Editing a minibinder against a bacterial multi-ubiquitin domain-containing protein

The target is a multi-ubiquitin domain-containing protein from bacteria: MASKNTDTIFVNTIEHEVPHEKISYATLIAMAFPGATGSNYIVKYYKGSSDKPTGTLPPSGEVMVKNDMDFRITGTGES

The starting binder is: SRAQAAAEAELARHFIALEAEQEDPVIREVVRDDRTLARNLFRREVRRRRAAGGISDGEIERLKDAFIERSMKSARRLVEILRETRAEERARQ

The predicted pose of the binder on its target:
């Protein structure tokens, strides 16, 4: 059978299985807050690539997924 | 509500204790940020349930227990990740 090319990541404490490829800001905020759109969220990540193990993902950005990568997404919420 | 405020205070105390265990100021800051995130996620869920039909004091208490369990497991994992990352950075200079 075909090899599996997915990673497990955490988004605001919730585990997700995602493809081993770049993941966008838009995808991450929708995973954290179903139905959410826009650019009012701050997306931080931990356990990223060796070149940049931690960082902040801007609204137009993407980041390469790694197994056990941990995203913390904050925003105005519904405030 | 008093039940929600008490729940938020209890959740915060767990994060405050975790922050106090950390000597690394970068890790302490991350724990403080995670405390704020956990409180906001808890508030959001309470708000959602109220809109969907209301929430009792007992349901708030159970939700608080679930949030403490999940959020603290996640926060301790994040602290471990940061300790490893920062130790490797220091070793490589």
């Amino acid at each position: 059978m075909a090899s599996k090319n997915t990673d497990t990541i955490f988004v605001n404490t919730i585990e997700h299985e995602v493809p081993h490829e770049k993941i966008s800001y838009a995808t991450l905020i929708a995973m954290a807050f179903p139905g959410a759109t826009g650019s009012n969220y701050i997306v931080k990540y931990y356990k990223g690539s060796s070149d940049k193990p931690t960082g902040t993902l801007p609204p137009s950005g993407e980041v390469m997924v790694k197994n056990d990568m941990d995203f913390r997404i904050t925003g105005t919420g519904e405030s | 509500s008093r039940a929600q405020a008490a729940a938020e205070a209890e959740l915060a105390r767990h994060f405050i204790a975790l922050e106090a265990e950390q000597e690394d100021p970068v890790i302490r800051e991350v724990v403080r940020d995670d405390r704020t995130l956990a409180r906001n996620l808890f508030r959001r869920e309470v708000r959602r349930r109220r809109a969907a039909g209301g929430i009792s004091d007992g349901e708030i208490e159970r939700l608080k227990d679930a949030f403490i369990e999940r959020s603290m497991k996640s926060a301790r994992r994040l602290v471990e990740i940061l300790r490893e990352t920062r130790a490797e950075e220091r070793a490589r200079q």

All structures and binding outcomes here are computed predictions, not measurements.

What does D34E+R77V+I81M do to the starting binder, our first reference? The model finds it far less likely to bind. In the reference, Asp34 on helix 2 forms a salt bridge with target Arg72, while on helix 3 Arg77 pairs with target Asp70 and Ile81 rests against target Lys47. The variant cannot be placed reliably, and no single edit can be blamed.

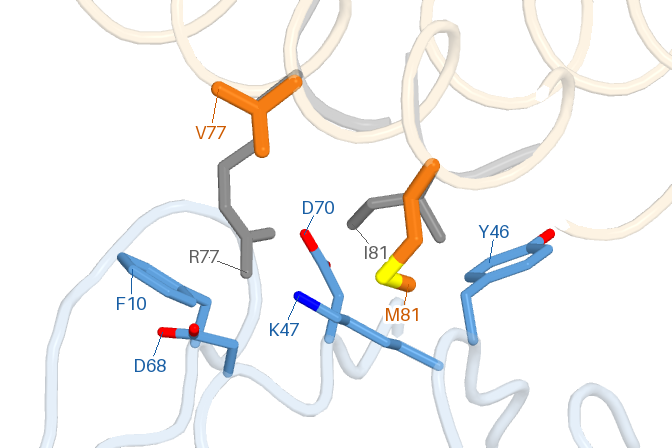
R77V+I81M overlaid on the reference pose near target Lys47, Asp68 and Asp70, with old side chains gray, new ones orange and target residues blue. In every panel, a dashed line is a polar contact in that particular model; the text follows the consensus of the predictions, so the two can differ.

How does S71F fare on helix 3? It is more likely to bind, by the model, and becomes the reference. Ser71 has no lasting target contact, whereas Phe71 lies against target Thr13. The larger ring probably covers surface that serine cannot reach.

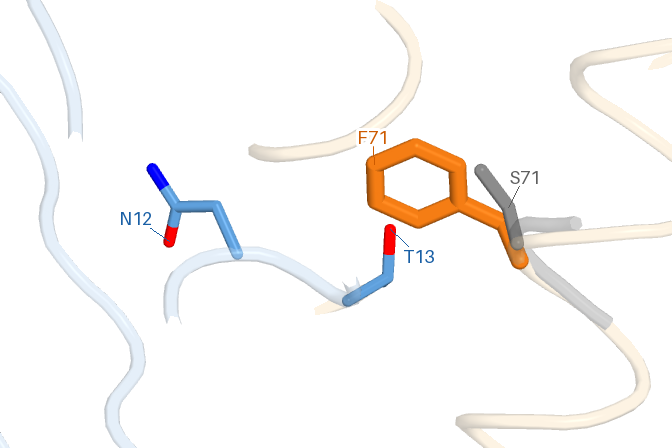
S71F beside target Asn12 and Thr13.

What about E88A, near the end of helix 3? Predicted binding is about the same, so the reference stays. Neither glutamate nor alanine keeps contact with the target here.

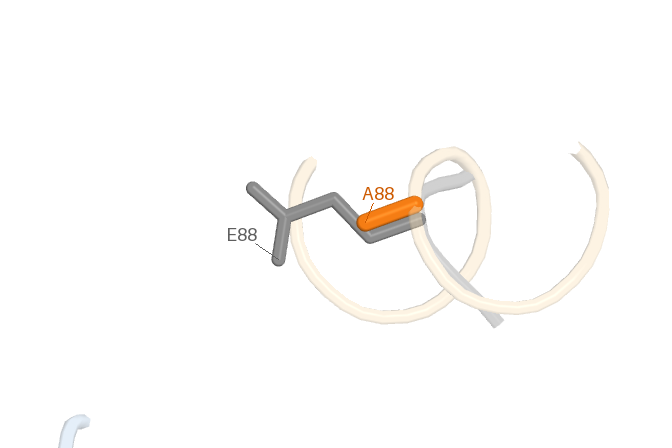
E88A, with no target residue close enough to draw.

Where does L41V+F71H+R77I lead? This design is far less likely to bind, the model says. Leu41 on helix 2 nestles against target Asn12 and Phe33, which the shorter valine only grazes. His71 still meets target Thr13, but Ile77 loses arginine's contacts, including those with target Asp68 and Asp70. Either loss could contribute.

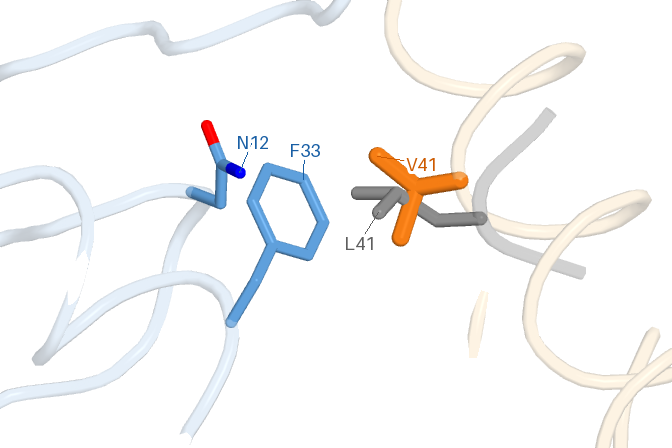
L41V with target Asn12 and Phe33.

What happens with L37M on helix 2? The model rates it less likely to bind. Both side chains touch target Asn12, Arg72 and Thr74, and binder Arg44 even gains a salt bridge to target Glu78. The contacts don't explain the drop, though branched leucine may fit more snugly than flexible methionine.

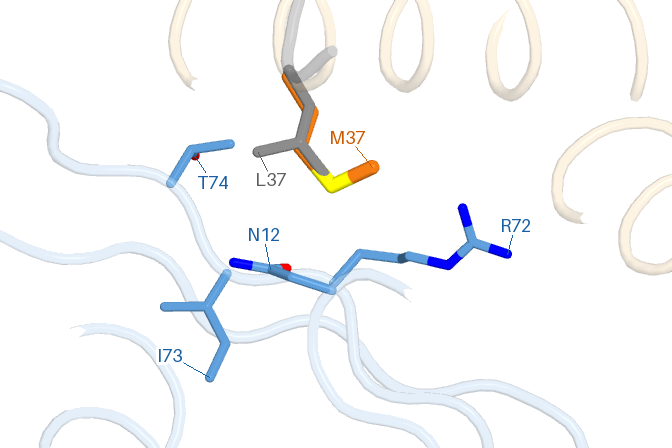
L37M among target Asn12, Arg72 and Thr74.

And L82R on helix 3? Binding is less likely, by the model. Arginine keeps the contact with target Tyr46, and binder Leu78 adds one with target Arg72, so lost contacts are not the explanation. A charged group may simply suit this aromatic surface less than leucine does.

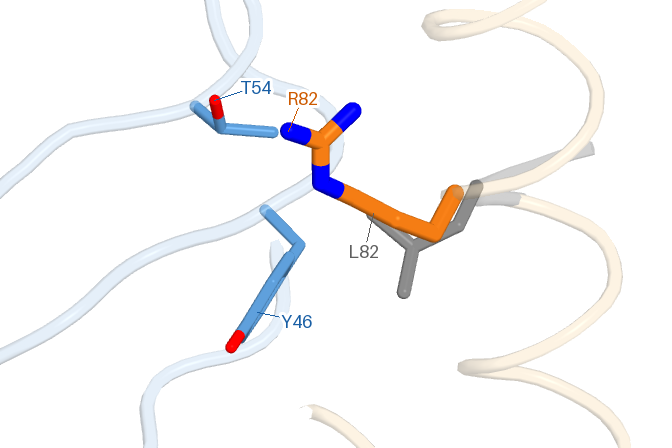
L82R next to target Tyr46 and Thr54.

What comes of D34E+R44K+L78A? The model judges it far less likely to bind and finds no dependable placement. In the reference, Asp34 pairs with target Arg72, Arg44 on helix 2 leans on target Phe33, and Leu78 on helix 3 meets target Tyr46. Alanine could leave a gap there, but this step does not isolate it.

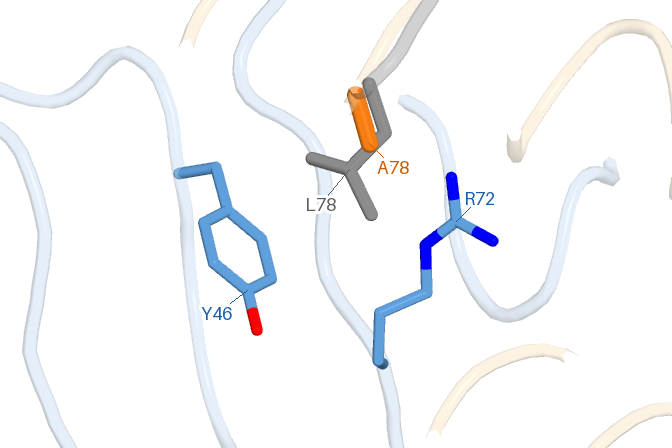
L78A overlaid on the reference pose, by target Tyr46 and Arg72.

How does the binder respond to D34W+R70Q+R77K+L82F? It becomes far less likely to bind in the model, with no trustworthy bound structure. Tryptophan cannot reproduce Asp34's salt bridge to target Arg72. The other edits replace helix 3 residues that contact target Thr13, Asp70 and Tyr46, so several causes are possible.

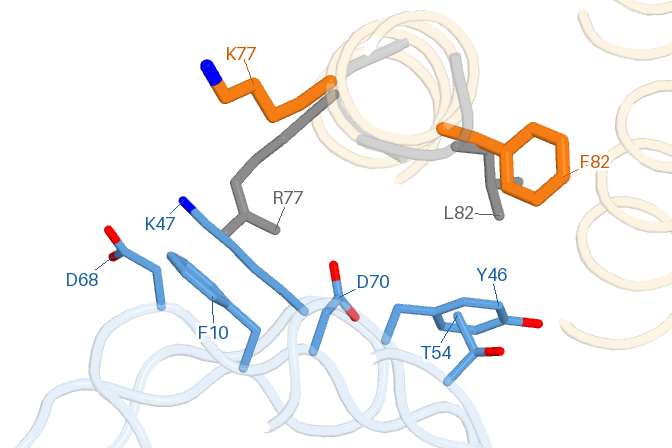
L82F+R77K overlaid on the reference pose, near target Tyr46, Asp68 and Asp70.

What is the effect of V30L+A75M+I81N+E88A? By the model, the result is more likely to bind, and all four edits enter the reference. Leu30 on helix 2 keeps valine's contact with target Tyr46, and Asn81 keeps isoleucine's with target Lys47. Met75 on helix 3 newly brushes target Arg72, against which binder Asp34 now also packs, while Ala88 stays clear. A closer fit around that arginine may help, but the credit cannot be divided.

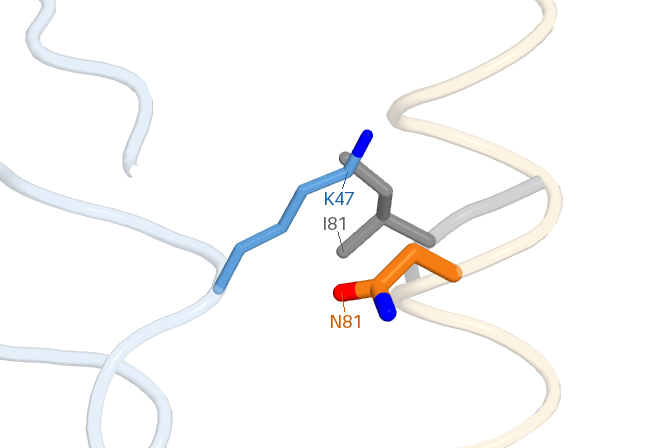
I81N beside target Lys47.

How does R47H+R77Y+L78F compare? Its predicted chance of binding is far lower. In the current reference, Arg77 forms a salt bridge with target Asp68; tyrosine offers a hydrogen bond and packing instead. Phe78 stays on target Tyr46, while His47 on helix 2 loses a faint touch on target Ser79. The binder also shifts, and its Thr85 leaves target Pro53, perhaps to accommodate the new rings.

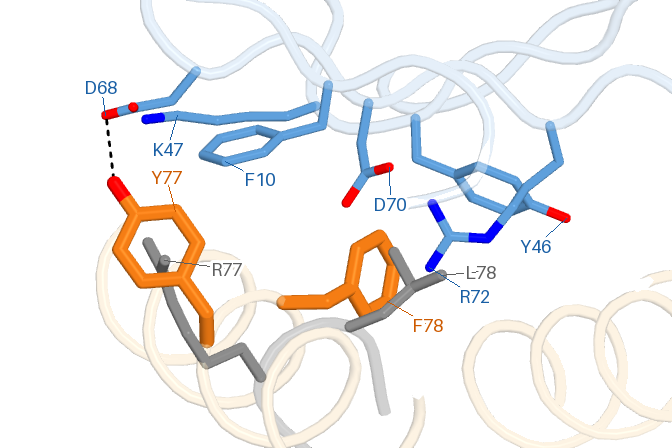
R77Y+L78F with target Tyr46, Lys47 and Asp68.

What does R47K+M75F+R77M bring? This variant is far less likely to bind, according to the model. Met77 gives up the salt bridge to target Asp68 and only skims target Lys47. Phe75, like methionine, hardly reaches target Arg72, and binder Lys47 has no lasting contact. Elsewhere, binder Leu41 loses target Asn12, and a new salt bridge from binder Glu29 to target Lys44 apparently cannot compensate.

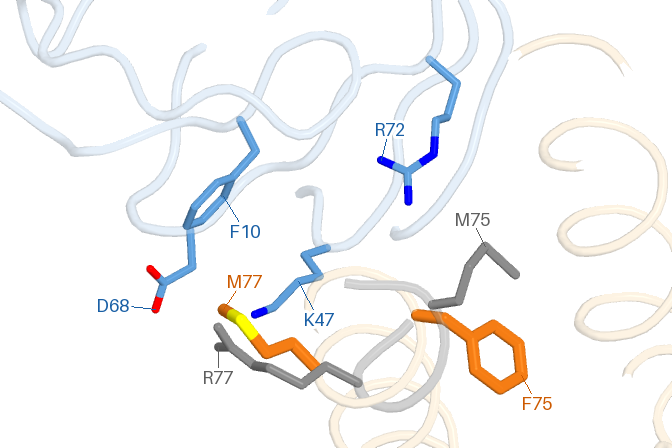
R77M+M75F near target Lys47, Asp68 and Arg72.

What follows from A6E+L30V+R77N? The model calls it more likely to bind, making it the reference. Position 6 on helix 1 remains off the interface, and the restored Val30 still touches target Tyr46. Arg77 pairs with target Asp68 but also sits near the positive target Lys47; neutral Asn77 hydrogen-bonds to that lysine instead. Trading repulsion for a polar bond may explain the gain, though the edit is not tested alone.

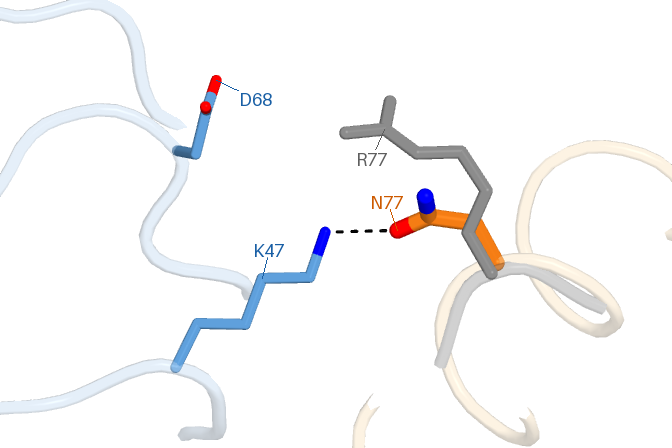
R77N with target Lys47 and Asp68.

How does V30I+D34E+R44L+E89M turn out? It is about as likely to bind, by the model, and is not kept. Ile30, Glu34 and Leu44 preserve the contacts with target Tyr46, Arg72 and Phe33 respectively, and position 89 stays out of contact. Glutamate can thus supply the salt bridge here, suggesting that D34E alone need not account for the earlier drops.

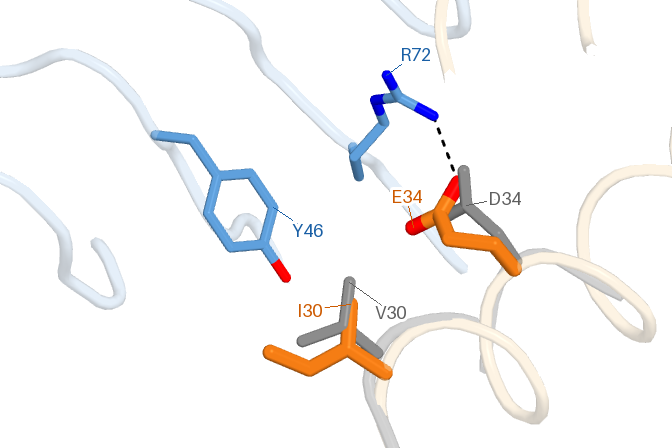
D34E+V30I beside target Tyr46 and Arg72.

What does the isomer swap L78I do? The modelled chance of binding is essentially unchanged, and the reference stands. Ile78 retains target Tyr46 and adds target Asp70, while binder Asn77 packs against target Lys47. These gains may be offset as binder Leu37 and Arg70 lose packing against target Asn12 and Thr13, respectively.

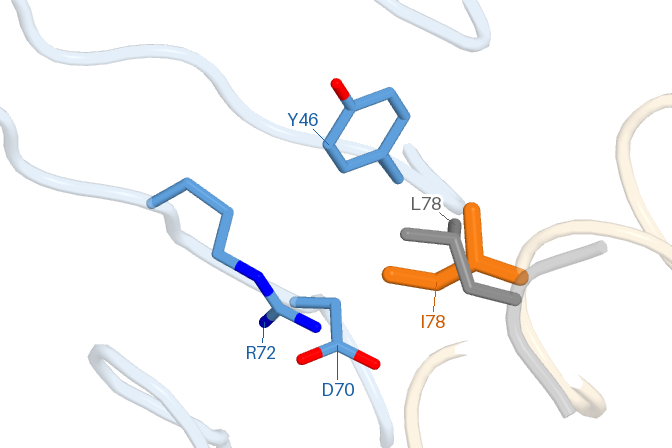
L78I among target Tyr46, Asp70 and Arg72.

Where does R44Y+R47S+F71T+L82W take the design? It is far less likely to bind, by the model, which cannot settle on a placement. The step removes the ring lying on target Thr13 and an arginine grazing target Glu78 and Ser79, and puts bulky rings where the reference meets target Phe33 and Tyr46. Lost packing and crowding are both plausible.

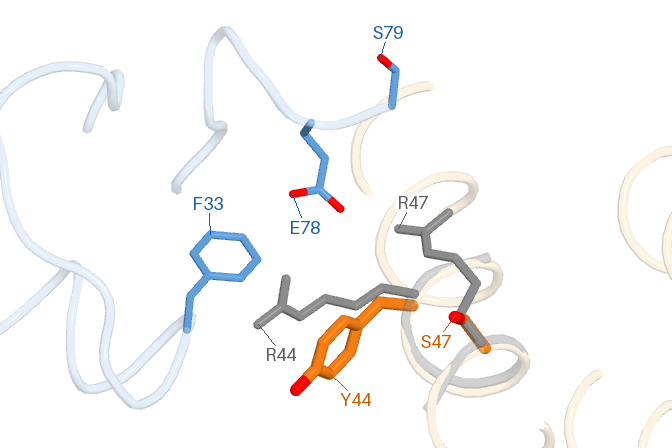
R44Y+R47S overlaid on the reference pose, near target Phe33, Glu78 and Ser79.

What about R44Q+R70L+L82Y? The model makes binding far less likely. Gln44 still meets target Phe33, but Leu70 loses arginine's hydrogen bond to target Thr13 and its packing against target Thr13 and Ile14. Tyr82 contacts target Thr54 in place of Tyr46. Binder Leu37 and Ser74 also lose some packing, suggesting a wider loosening.

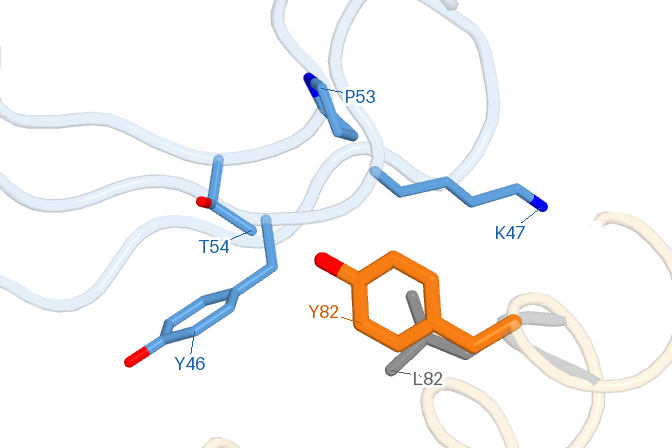
L82Y near target Tyr46 and Thr54, with the old binder overlaid on the new pose.

The best design overall carries A6E+S71F+A75M+R77N+I81N+E88A and is, by the model, far more likely to bind than the start: SRAQAEAEAELARHFIALEAEQEDPVIREVVRDDRTLARNLFRREVRRRRAAGGISDGEIERLKDAFIERFMKSMRNLVENLRETRAAERARQ

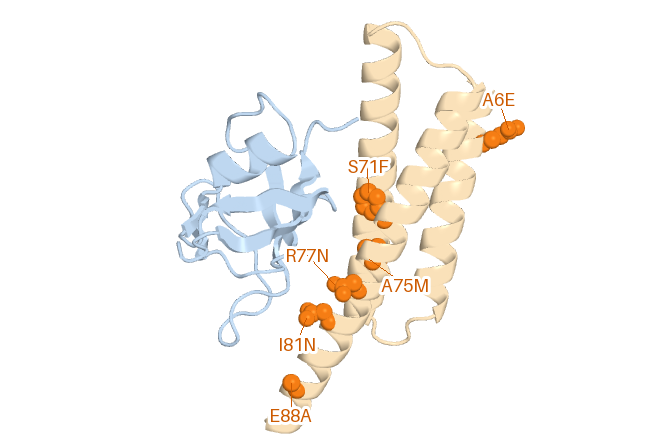
The final complex, with the target pale blue, the binder pale orange and side chains that differ from the start as orange spheres.

The predictions favor an interface carried by helices 2 and 3. On helix 2, they favor acidic residues at 33 and 34 facing target Lys44 and Arg72, and leucines at 37 and 41 covering the target's Asn12, Thr74 and Phe33. Position 30 accepts valine, leucine or isoleucine against target Tyr46, and position 44 accepts arginine or leucine against target Phe33.

On helix 3, they favor Arg70, Phe71 and Ser74 around target Thr13, with the ring at 71 the only gain traced to one edit. Target Tyr46 suits aliphatic partners: leucine or isoleucine at 78 and leucine at 82. Neutral, polar asparagines at 77 and 81 face target Lys47, and Thr85 rests on target Pro53.

The predictions disfavor methionine at 37 and arginine at 82. Less certainly, since those edits come in combinations, they warn against shrinking 41 or 78, replacing Arg70, putting hydrophobic residues at 77, or adding aromatic rings at 78 and 82.